A binder at this site on a DJ-1/PfpI domain-containing protein from Desulfobacterales faces a mixed surface. Helices present leucine, methionine and tyrosine beside a charged arginine, while loops offer small side chains, an aspartate and exposed backbone. The problem is to cover nonpolar surface without stranding polar groups away from water or a partner.

Target sequence: MTINTGIFIYNEVEVLDFAGPFEVFTTASRVKSRQTKNTQPFFNVFTIGEKKEVIRARGGLSIIPEYGVNGHPAIDLLIIPGGVVTAAGISAGIDMSLYLVSRLADSKLALDTARQMEYNWKQNP

Starting binder, a nanobody: EVQLVESGGGLVQAGESLRLSCAASGSLSDYLVVGWYRQPPGKQREGVAAIIFDDYIDYAESVKGRFAISKANAKNTVYLQMNSLRPEDTAVYYCKVSFLGTSYWGQGTQVTVSS

This is the structural model for those sequences.
Amino acid sequence: MTINTGIFIYNEVEVLDFAGPFEVFTTASRVKSRQTKNTQPFFNVFTIGEKKEVIRARGGLSIIPEYGVNGHPAIDLLIIPGGVVTAAGISAGIDMSLYLVSRLADSKLALDTARQMEYNWKQNP
Amino acid sequence: EVQLVESGGGLVQAGESLRLSCAASGSLSDYLVVGWYRQPPGKQREGVAAIIFDDYIDYAESVKGRFAISKANAKNTVYLQMNSLRPEDTAVYYCKVSFLGTSYWGQGTQVTVSS
């Protein structure tokens, strides 16, 4: 089972609000693939913007979303940075993203992912 | 597939409290997101509060400190305790459950807060 994980990005988004979940889910997929020898990623992670055009994150970092709102893969998990629950998706920092890995895959993968990232995971939200 | 039925709405005066309930026809512990959403008159539906699995709780900034979401898995019910209500909280309130691209909505319950 592959979980299509879209991360919406927009002008003035905080860098860690999208890069955190991006790093967690892509790292979890790499670790899982290595452990299971399965080349199909557990999380298929991609970025989505309003259009496939450059956006400027807070602080001036330029990023090109992989997709616009049209043409992206079907989405199973949508991350919308900003720290607010929405009708369309959720927000998740690094700790929350690792929690999601633990519940959608398993606790061992979440711990191995945090170790690979050299991140001190706070498991109590 | 699950059916969701909201109850507990009504007309109240500003400053009063209401408790909404959402009864599910099946287990709530199977869902990634269990939450409350509202549609104010003439506006788009917006998020109010959500529980992610069983641990993370998120609130809209406008309701933090006044509203509390909770879930009773044994009763297949999610609650929204709404304190210090304001006229701006007037809306139809919906519960929603979702897992990986699949979601189910309740029919909604009206909350009207008069000044």

Every structure here, and every gain, loss or tie, is computed rather than measured. Residues are numbered sequentially along each chain, not by an antibody scheme. Each candidate makes one binder mutation in the running best, initially the starting design.

## Candidate 1: F53Y

Q: Would you keep the F53Y variant or drop it?

A: Drop it; predicted binding suffers badly. Binder F53, in CDR2, lies against the target's helical residues Y99, L100, R103 and L104. Tyrosine adds only a hydroxyl, yet no reliable pose emerges. Perhaps the patch has no room or partner for it.

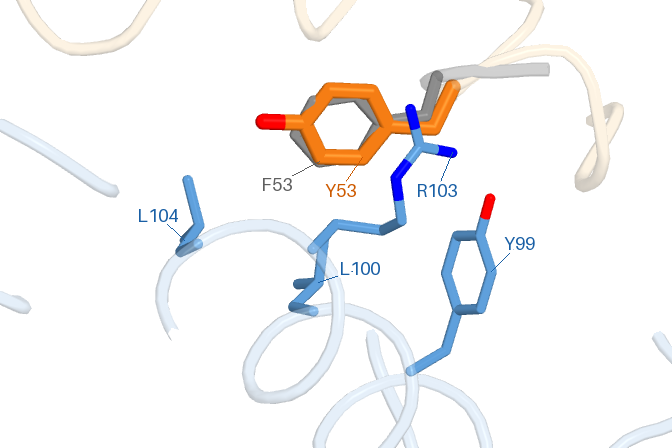
F53Y beside target Y99, L100, R103 and L104, with the old side chain gray, the new one orange and target residues blue. Each close-up shows one of several predicted models, with close polar atoms joined by dashes; the text counts only contacts that most of the models share.

## Candidate 2: F53A

Q: What's the binding verdict on F53A?

A: Unfavorable: much weaker predicted binding. Alanine cuts the same ring back to a methyl group, and the binder's placement becomes uncertain. So small a side chain probably cannot cover the helical patch.

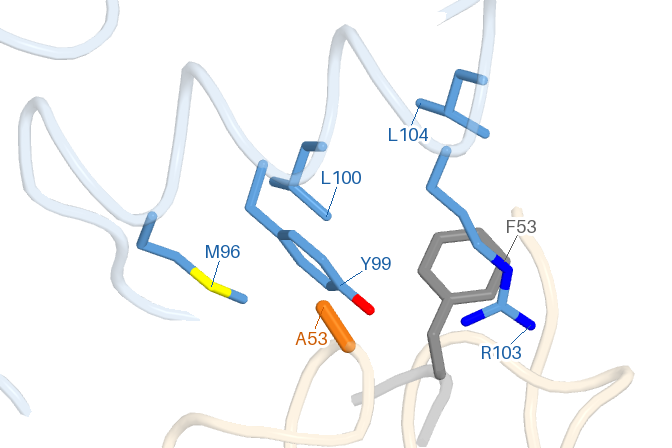
F53A with target M96, Y99, L100, R103 and L104.

## Candidate 3: Y56M

Q: Assume Y56M is introduced. Is binding to the target predicted to drop?

A: Yes, it is predicted to drop sharply. Binder Y56, also in CDR2, rests on target M96, Y99 and P125. With methionine, the complex cannot be modelled confidently. A flexible chain may be a poor substitute for the broad, flat ring.

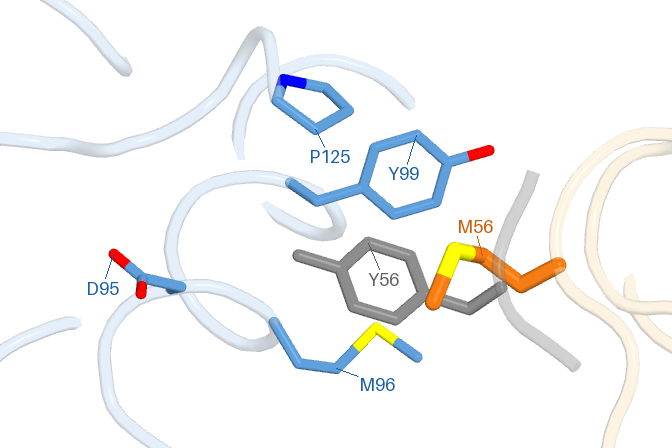
Y56M with target D95, M96, Y99 and P125.

## Candidate 4: G101R

Q: What verdict would you give G101R for binding the target?

A: Favorable; predicted binding goes up. Binder G101, in CDR3, makes a backbone-to-backbone hydrogen bond with target D76. Arginine instead lies against target A74 and D76 and forms a salt bridge with the aspartate. Pairing with this loop's negative charge plausibly explains the gain. G101R joins the running best.

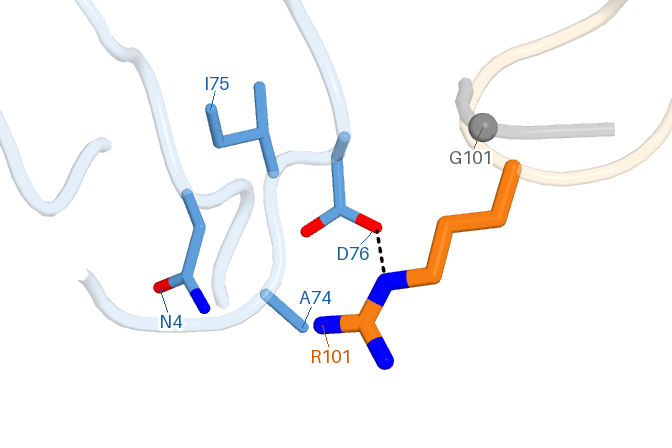
G101R with target N4, A74, I75 and D76.

## Candidate 5: F53Y alongside R101

Q: Rank F53Y against the running best, which now carries R101: which binds the target more strongly?

A: The running best, by a wide predicted margin. Phenylalanine sits against target Y99, L100, R103 and L104, whereas tyrosine again yields no trustworthy pose. The new CDR3 salt bridge does not appear to compensate.

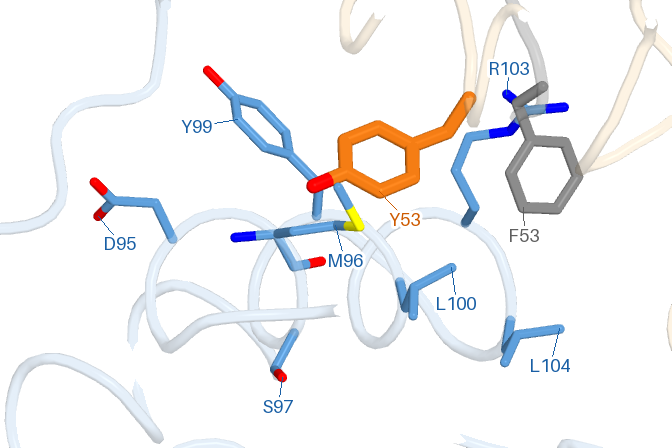
F53Y with target residues including Y99, L100, R103 and L104.

## Candidate 6: D55N

Q: So if I introduce D55N, does binding go down?

A: Yes, predicted binding drops. Binder D55, in CDR2, touches target Y99 and hydrogen-bonds to it. Asparagine does the same and also reaches target P125, so the contacts do not explain the loss. Removing a negative charge near target R103 might contribute.

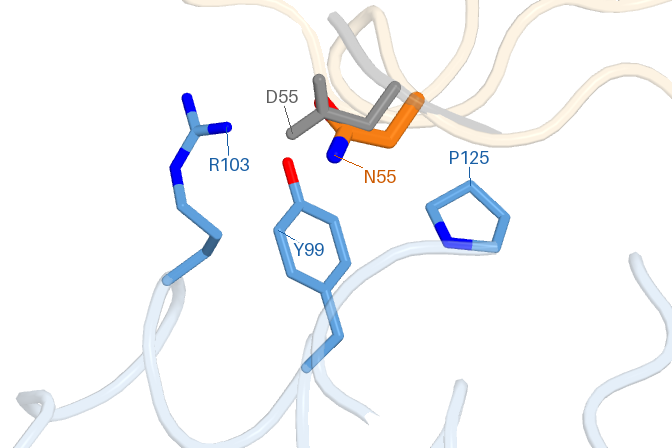
D55N with target Y99, R103 and P125.

## Candidate 7: L32I

Q: Would you keep the L32I variant or drop it?

A: Drop it; modelled binding suffers greatly. Binder L32, in CDR1, meets target L104, but its isomer leaves the pose unresolved. Isoleucine branches closer to the backbone, which may spoil the fit despite being similarly hydrophobic.

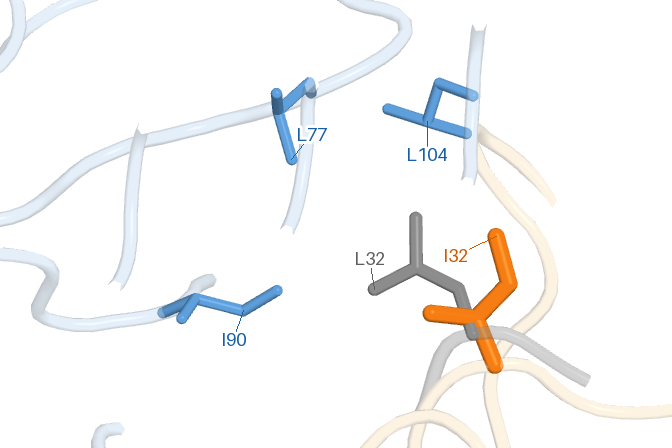
L32I with target L77, I90 and L104.

## Candidate 8: R101W

Q: What's the binding verdict on R101W?

A: Unfavorable: far weaker computed binding. Binder R101 contacts target A74 and pairs with target D76. Tryptophan gives no dependable pose. Its bulky, neutral ring cannot form a salt bridge, which is probably part of the cost.

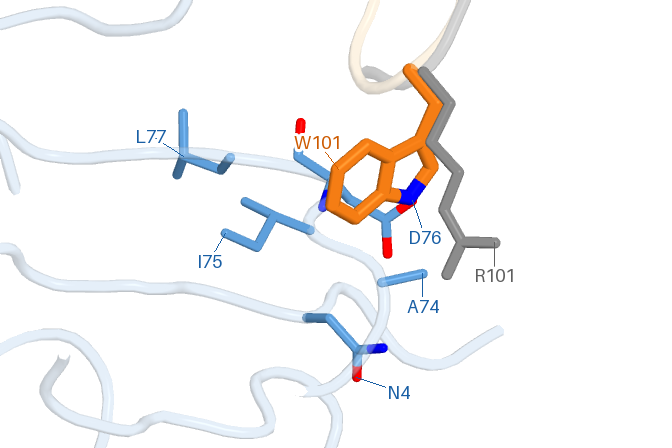
R101W, laid onto the earlier design's pose, with target N4, A74, I75, D76 and L77.

## Candidate 9: D58Q

Q: Assume D58Q is introduced. Is binding to the target predicted to drop?

A: No, it's predicted to rise substantially. In the running best, CDR2 residue D58 rests against target V85. Glutamine keeps that contact and hydrogen-bonds to both the backbone and the side chain of target S91. Its longer reach and its amide, which can donate hydrogen bonds, seem to suit this loop. D58Q is carried forward with G101R.

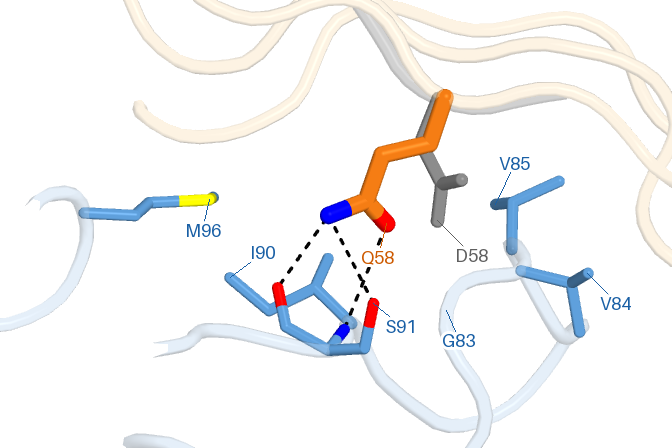
D58Q with target residues including V85, I90 and S91.

## Candidate 10: Y56F

Q: What verdict would you give Y56F for binding the target?

A: Unfavorable; predicted binding goes down. The ring still meets target M96, Y99 and P125. Elsewhere, binder F53 gains backbone hydrogen bonds to target Y99 and R103, and binder D55 gains a salt bridge to that arginine, while binder A50 loses target V85. These mixed changes give no clear cause, though the missing hydroxyl appears to matter.

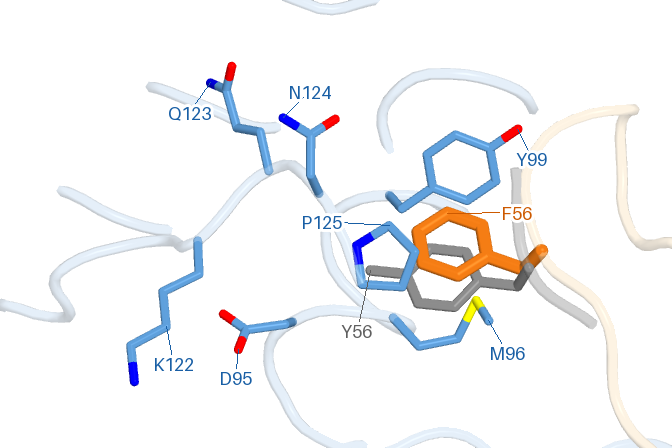
Y56F with target residues including D95, M96, Y99 and P125.

## Candidate 11: I52Y

Q: Rank I52Y against the running best: which binds the target more strongly?

A: The running best is predicted to bind far more strongly. Binder I52, in CDR2, nestles against target I90 and M96. With tyrosine there is no convincing docked arrangement. A large ring with a polar tip may not fit this nonpolar spot.

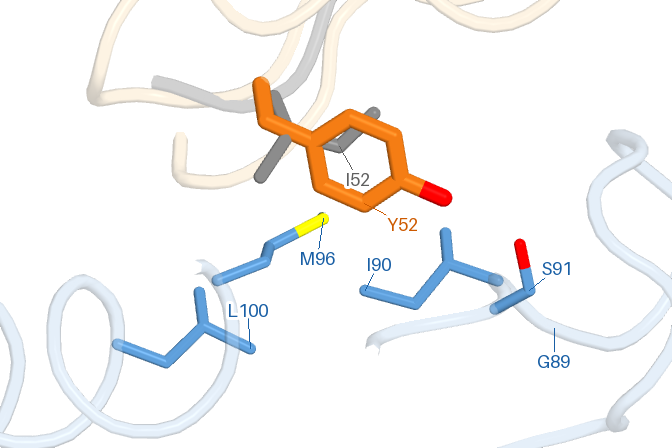
I52Y, laid onto the earlier design's pose, with target G89, I90, S91, M96 and L100.

## Candidate 12: Y59F

Q: So if I introduce Y59F, does binding go down?

A: No, predicted binding holds about steady. Either ring at this CDR2 position only grazes target V84 and V85, so the hydroxyl probably contributes little. Binder D54 gains a salt bridge with target R103, and binder A50 loses contact with target V85. The running best keeps Y59.

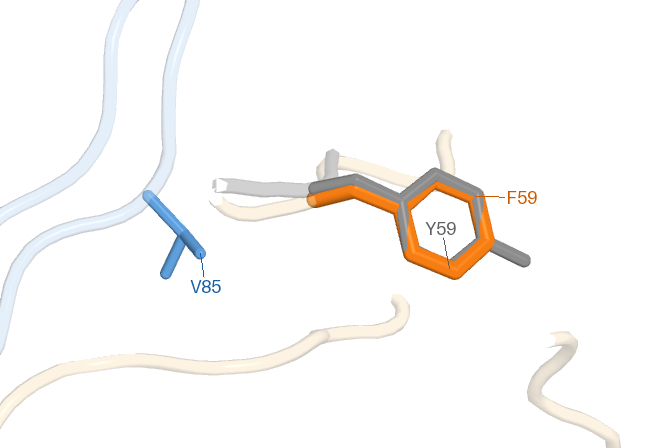
Y59F with target V85.

## Candidate 13: R101F

Q: Would you keep the R101F variant or drop it?

A: Drop it; predicted binding suffers heavily. Phenylalanine still touches target D76 but loses the salt bridge and the contact with target A74. New backbone hydrogen bonds from binder F53 to target Y99 and R103 do not make up the difference. As with tryptophan, aromatic bulk seems a poor replacement for a flexible, positive side chain.

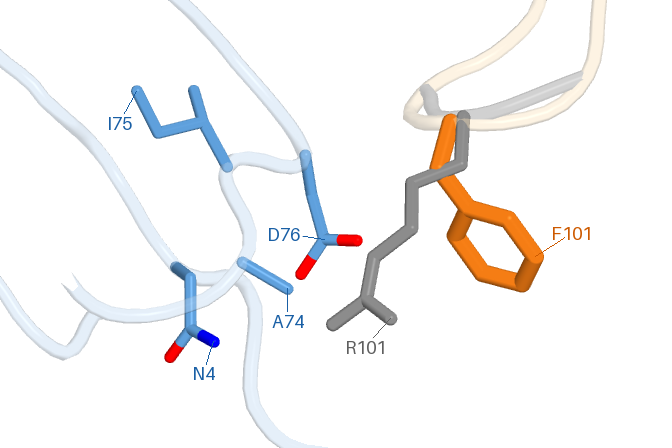
R101F with target N4, A74, I75 and D76.

## Candidate 14: F53E

Q: What's the binding verdict on F53E?

A: Unfavorable: much weaker predicted binding. Binder F53 currently covers target Y99, L100 and R103. Glutamate keeps only the arginine, forming a salt bridge with it, and binder L32 shifts from target L104 to target L100. The charge pair apparently cannot repay the lost nonpolar packing.

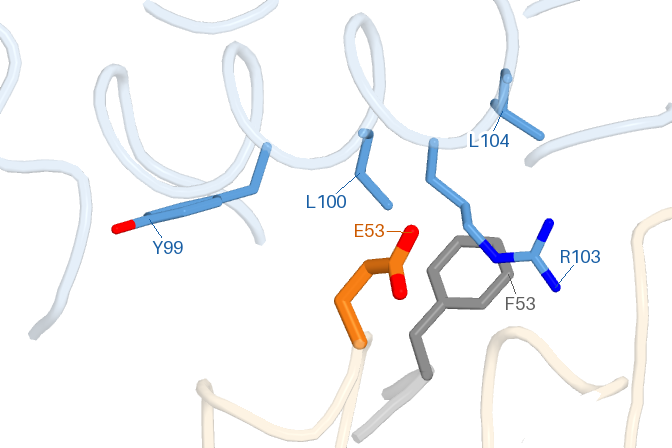
F53E with target Y99, L100, R103 and L104.

## Candidate 15: Q58N

Q: Assume Q58N is introduced. Is binding to the target predicted to drop?

A: Yes, it is predicted to drop. Asparagine retains the contact with target V85 and the hydrogen bond to the backbone of target S91, but loses the bond to the serine's side chain. The same amide on a chain one carbon shorter probably lacks the reach.

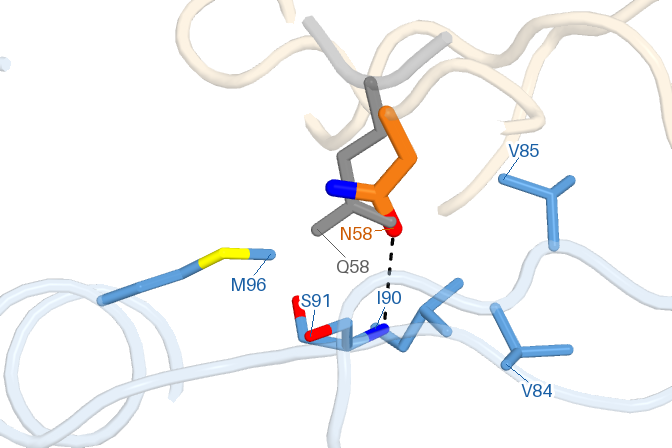
Q58N with target V84, V85, I90, S91 and M96.

## Candidate 16: I52M

Q: What verdict would you give I52M for binding the target?

A: Unfavorable; computed binding goes down steeply. Isoleucine's fit against target I90 and M96 gives way to an uncertain pose. Methionine is also nonpolar, so this result, together with I52Y, suggests that the compact, branched shape matters.

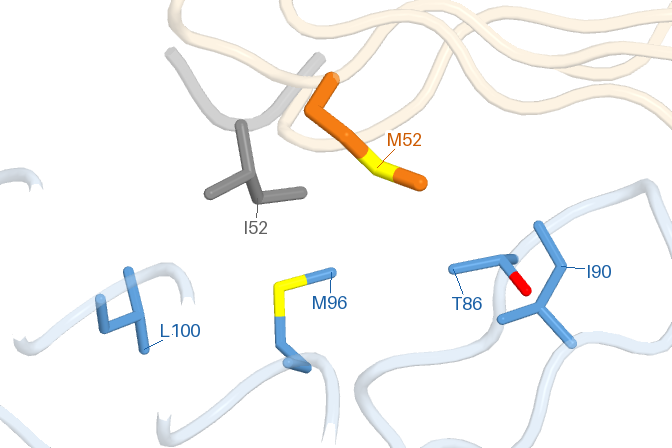
I52M with target T86, I90, M96 and L100.

## Candidate 17: Y56N

Q: Rank Y56N against the running best: which binds the target more strongly?

A: The running best is predicted to be much stronger. Asparagine keeps target M96 but no longer reaches target Y99 or P125. Binder D55 also loses its hydrogen bond to target Y99, although binder F53 gains a backbone bond to that residue. The small amide likely leaves too much surface uncovered.

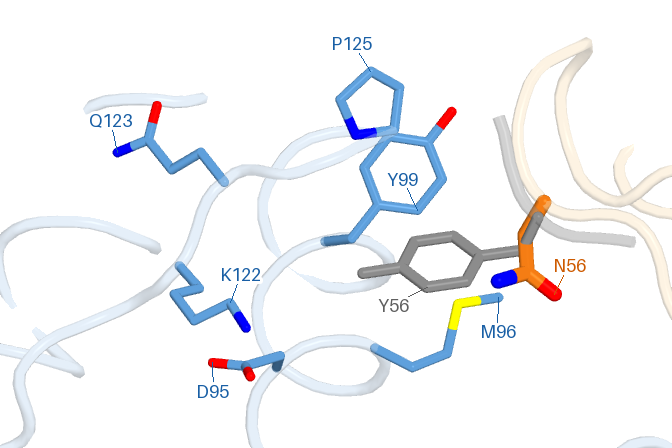
Y56N with target residues including M96, Y99 and P125.

## Candidate 18: Y56L

Q: So if I introduce Y56L, does binding go down?

A: Yes, predicted binding drops a long way. Leucine keeps target M96 and Y99 but misses target P125. Binder L32 loses target L104, while binder F53 gains a backbone hydrogen bond to target R103. Hydrophobicity alone seems unable to replace tyrosine's span.

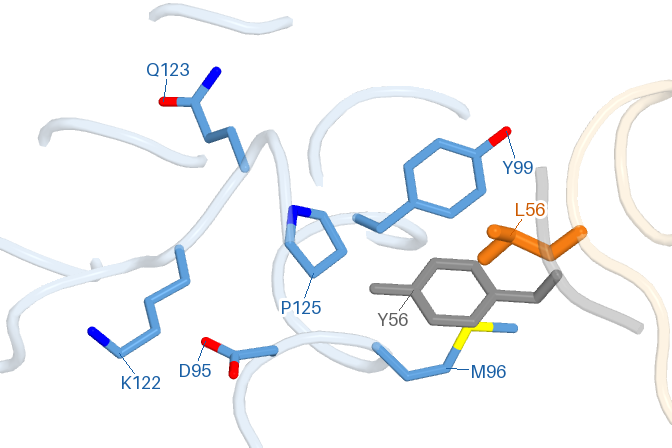
Y56L with target residues including M96, Y99 and P125.

## Candidate 19: Y56K

Q: Would you keep the Y56K variant or drop it?

A: Drop it; predicted binding suffers. Lysine contacts target M96 and Y99 but loses target P125. Binder L32 and F99 both part from target L104, and binder Q58 loses its bond to the target S91 side chain, while binder F53 gains a backbone hydrogen bond to target R103. Reduced packing may account for the drop, but the contacts do not explain why lysine costs less than leucine.

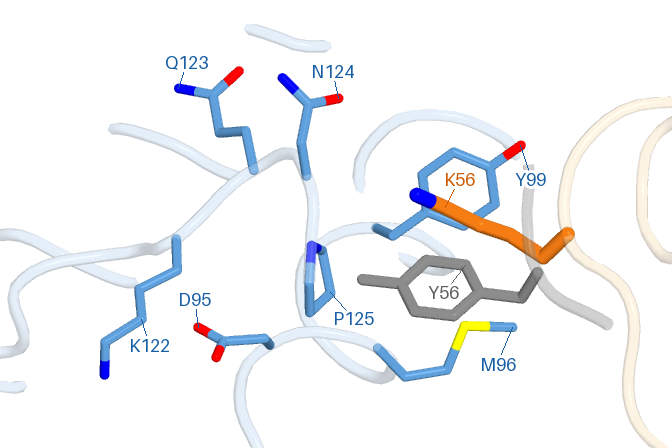
Y56K with target residues including D95, M96, Y99 and P125.

## What this target wants

The best design overall carries G101R and D58Q. It is predicted to bind far better than the start, and its interface is modelled with confidence.

Final sequence: EVQLVESGGGLVQAGESLRLSCAASGSLSDYLVVGWYRQPPGKQREGVAAIIFDDYIQYAESVKGRFAISKANAKNTVYLQMNSLRPEDTAVYYCKVSFLRTSYWGQGTQVTVSS

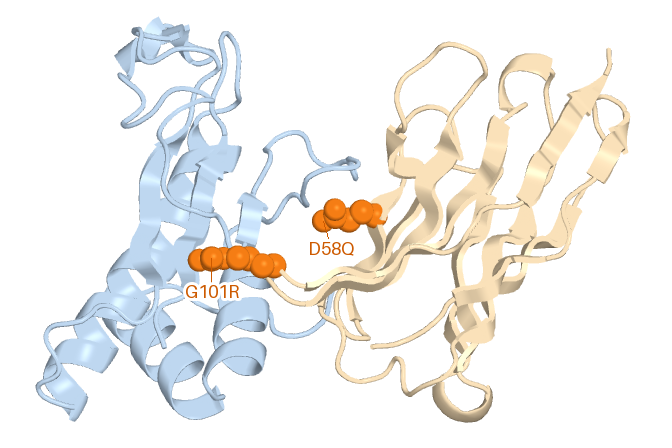
The whole final complex, with the target pale blue, the binder pale orange and the changed side chains, binder Q58 and R101, as orange spheres.

The predictions favor a closely fitted nonpolar core built on CDR2. Binder position 52 does best with a branched isoleucine against target I90 and M96, position 53 with phenylalanine on target Y99, L100 and R103, and position 56 with tyrosine spanning target M96, Y99 and P125. Beside them, aspartate is preferred to asparagine at binder position 55, and leucine to isoleucine at binder position 32, facing target L104.

At the target's loops, the predictions favor long polar side chains with a partner in reach: glutamine at binder position 58 to hydrogen-bond with target S91, and arginine at binder position 101 to pair with target D76.

They argue against aromatic rings at binder position 101, shorter side chains at 58, and trading the ring at 53 for a salt bridge. Even conservative mutations in the core lower predicted binding, whereas binder Y59, at the fringe of the interface, can lose its hydroxyl with little expected effect.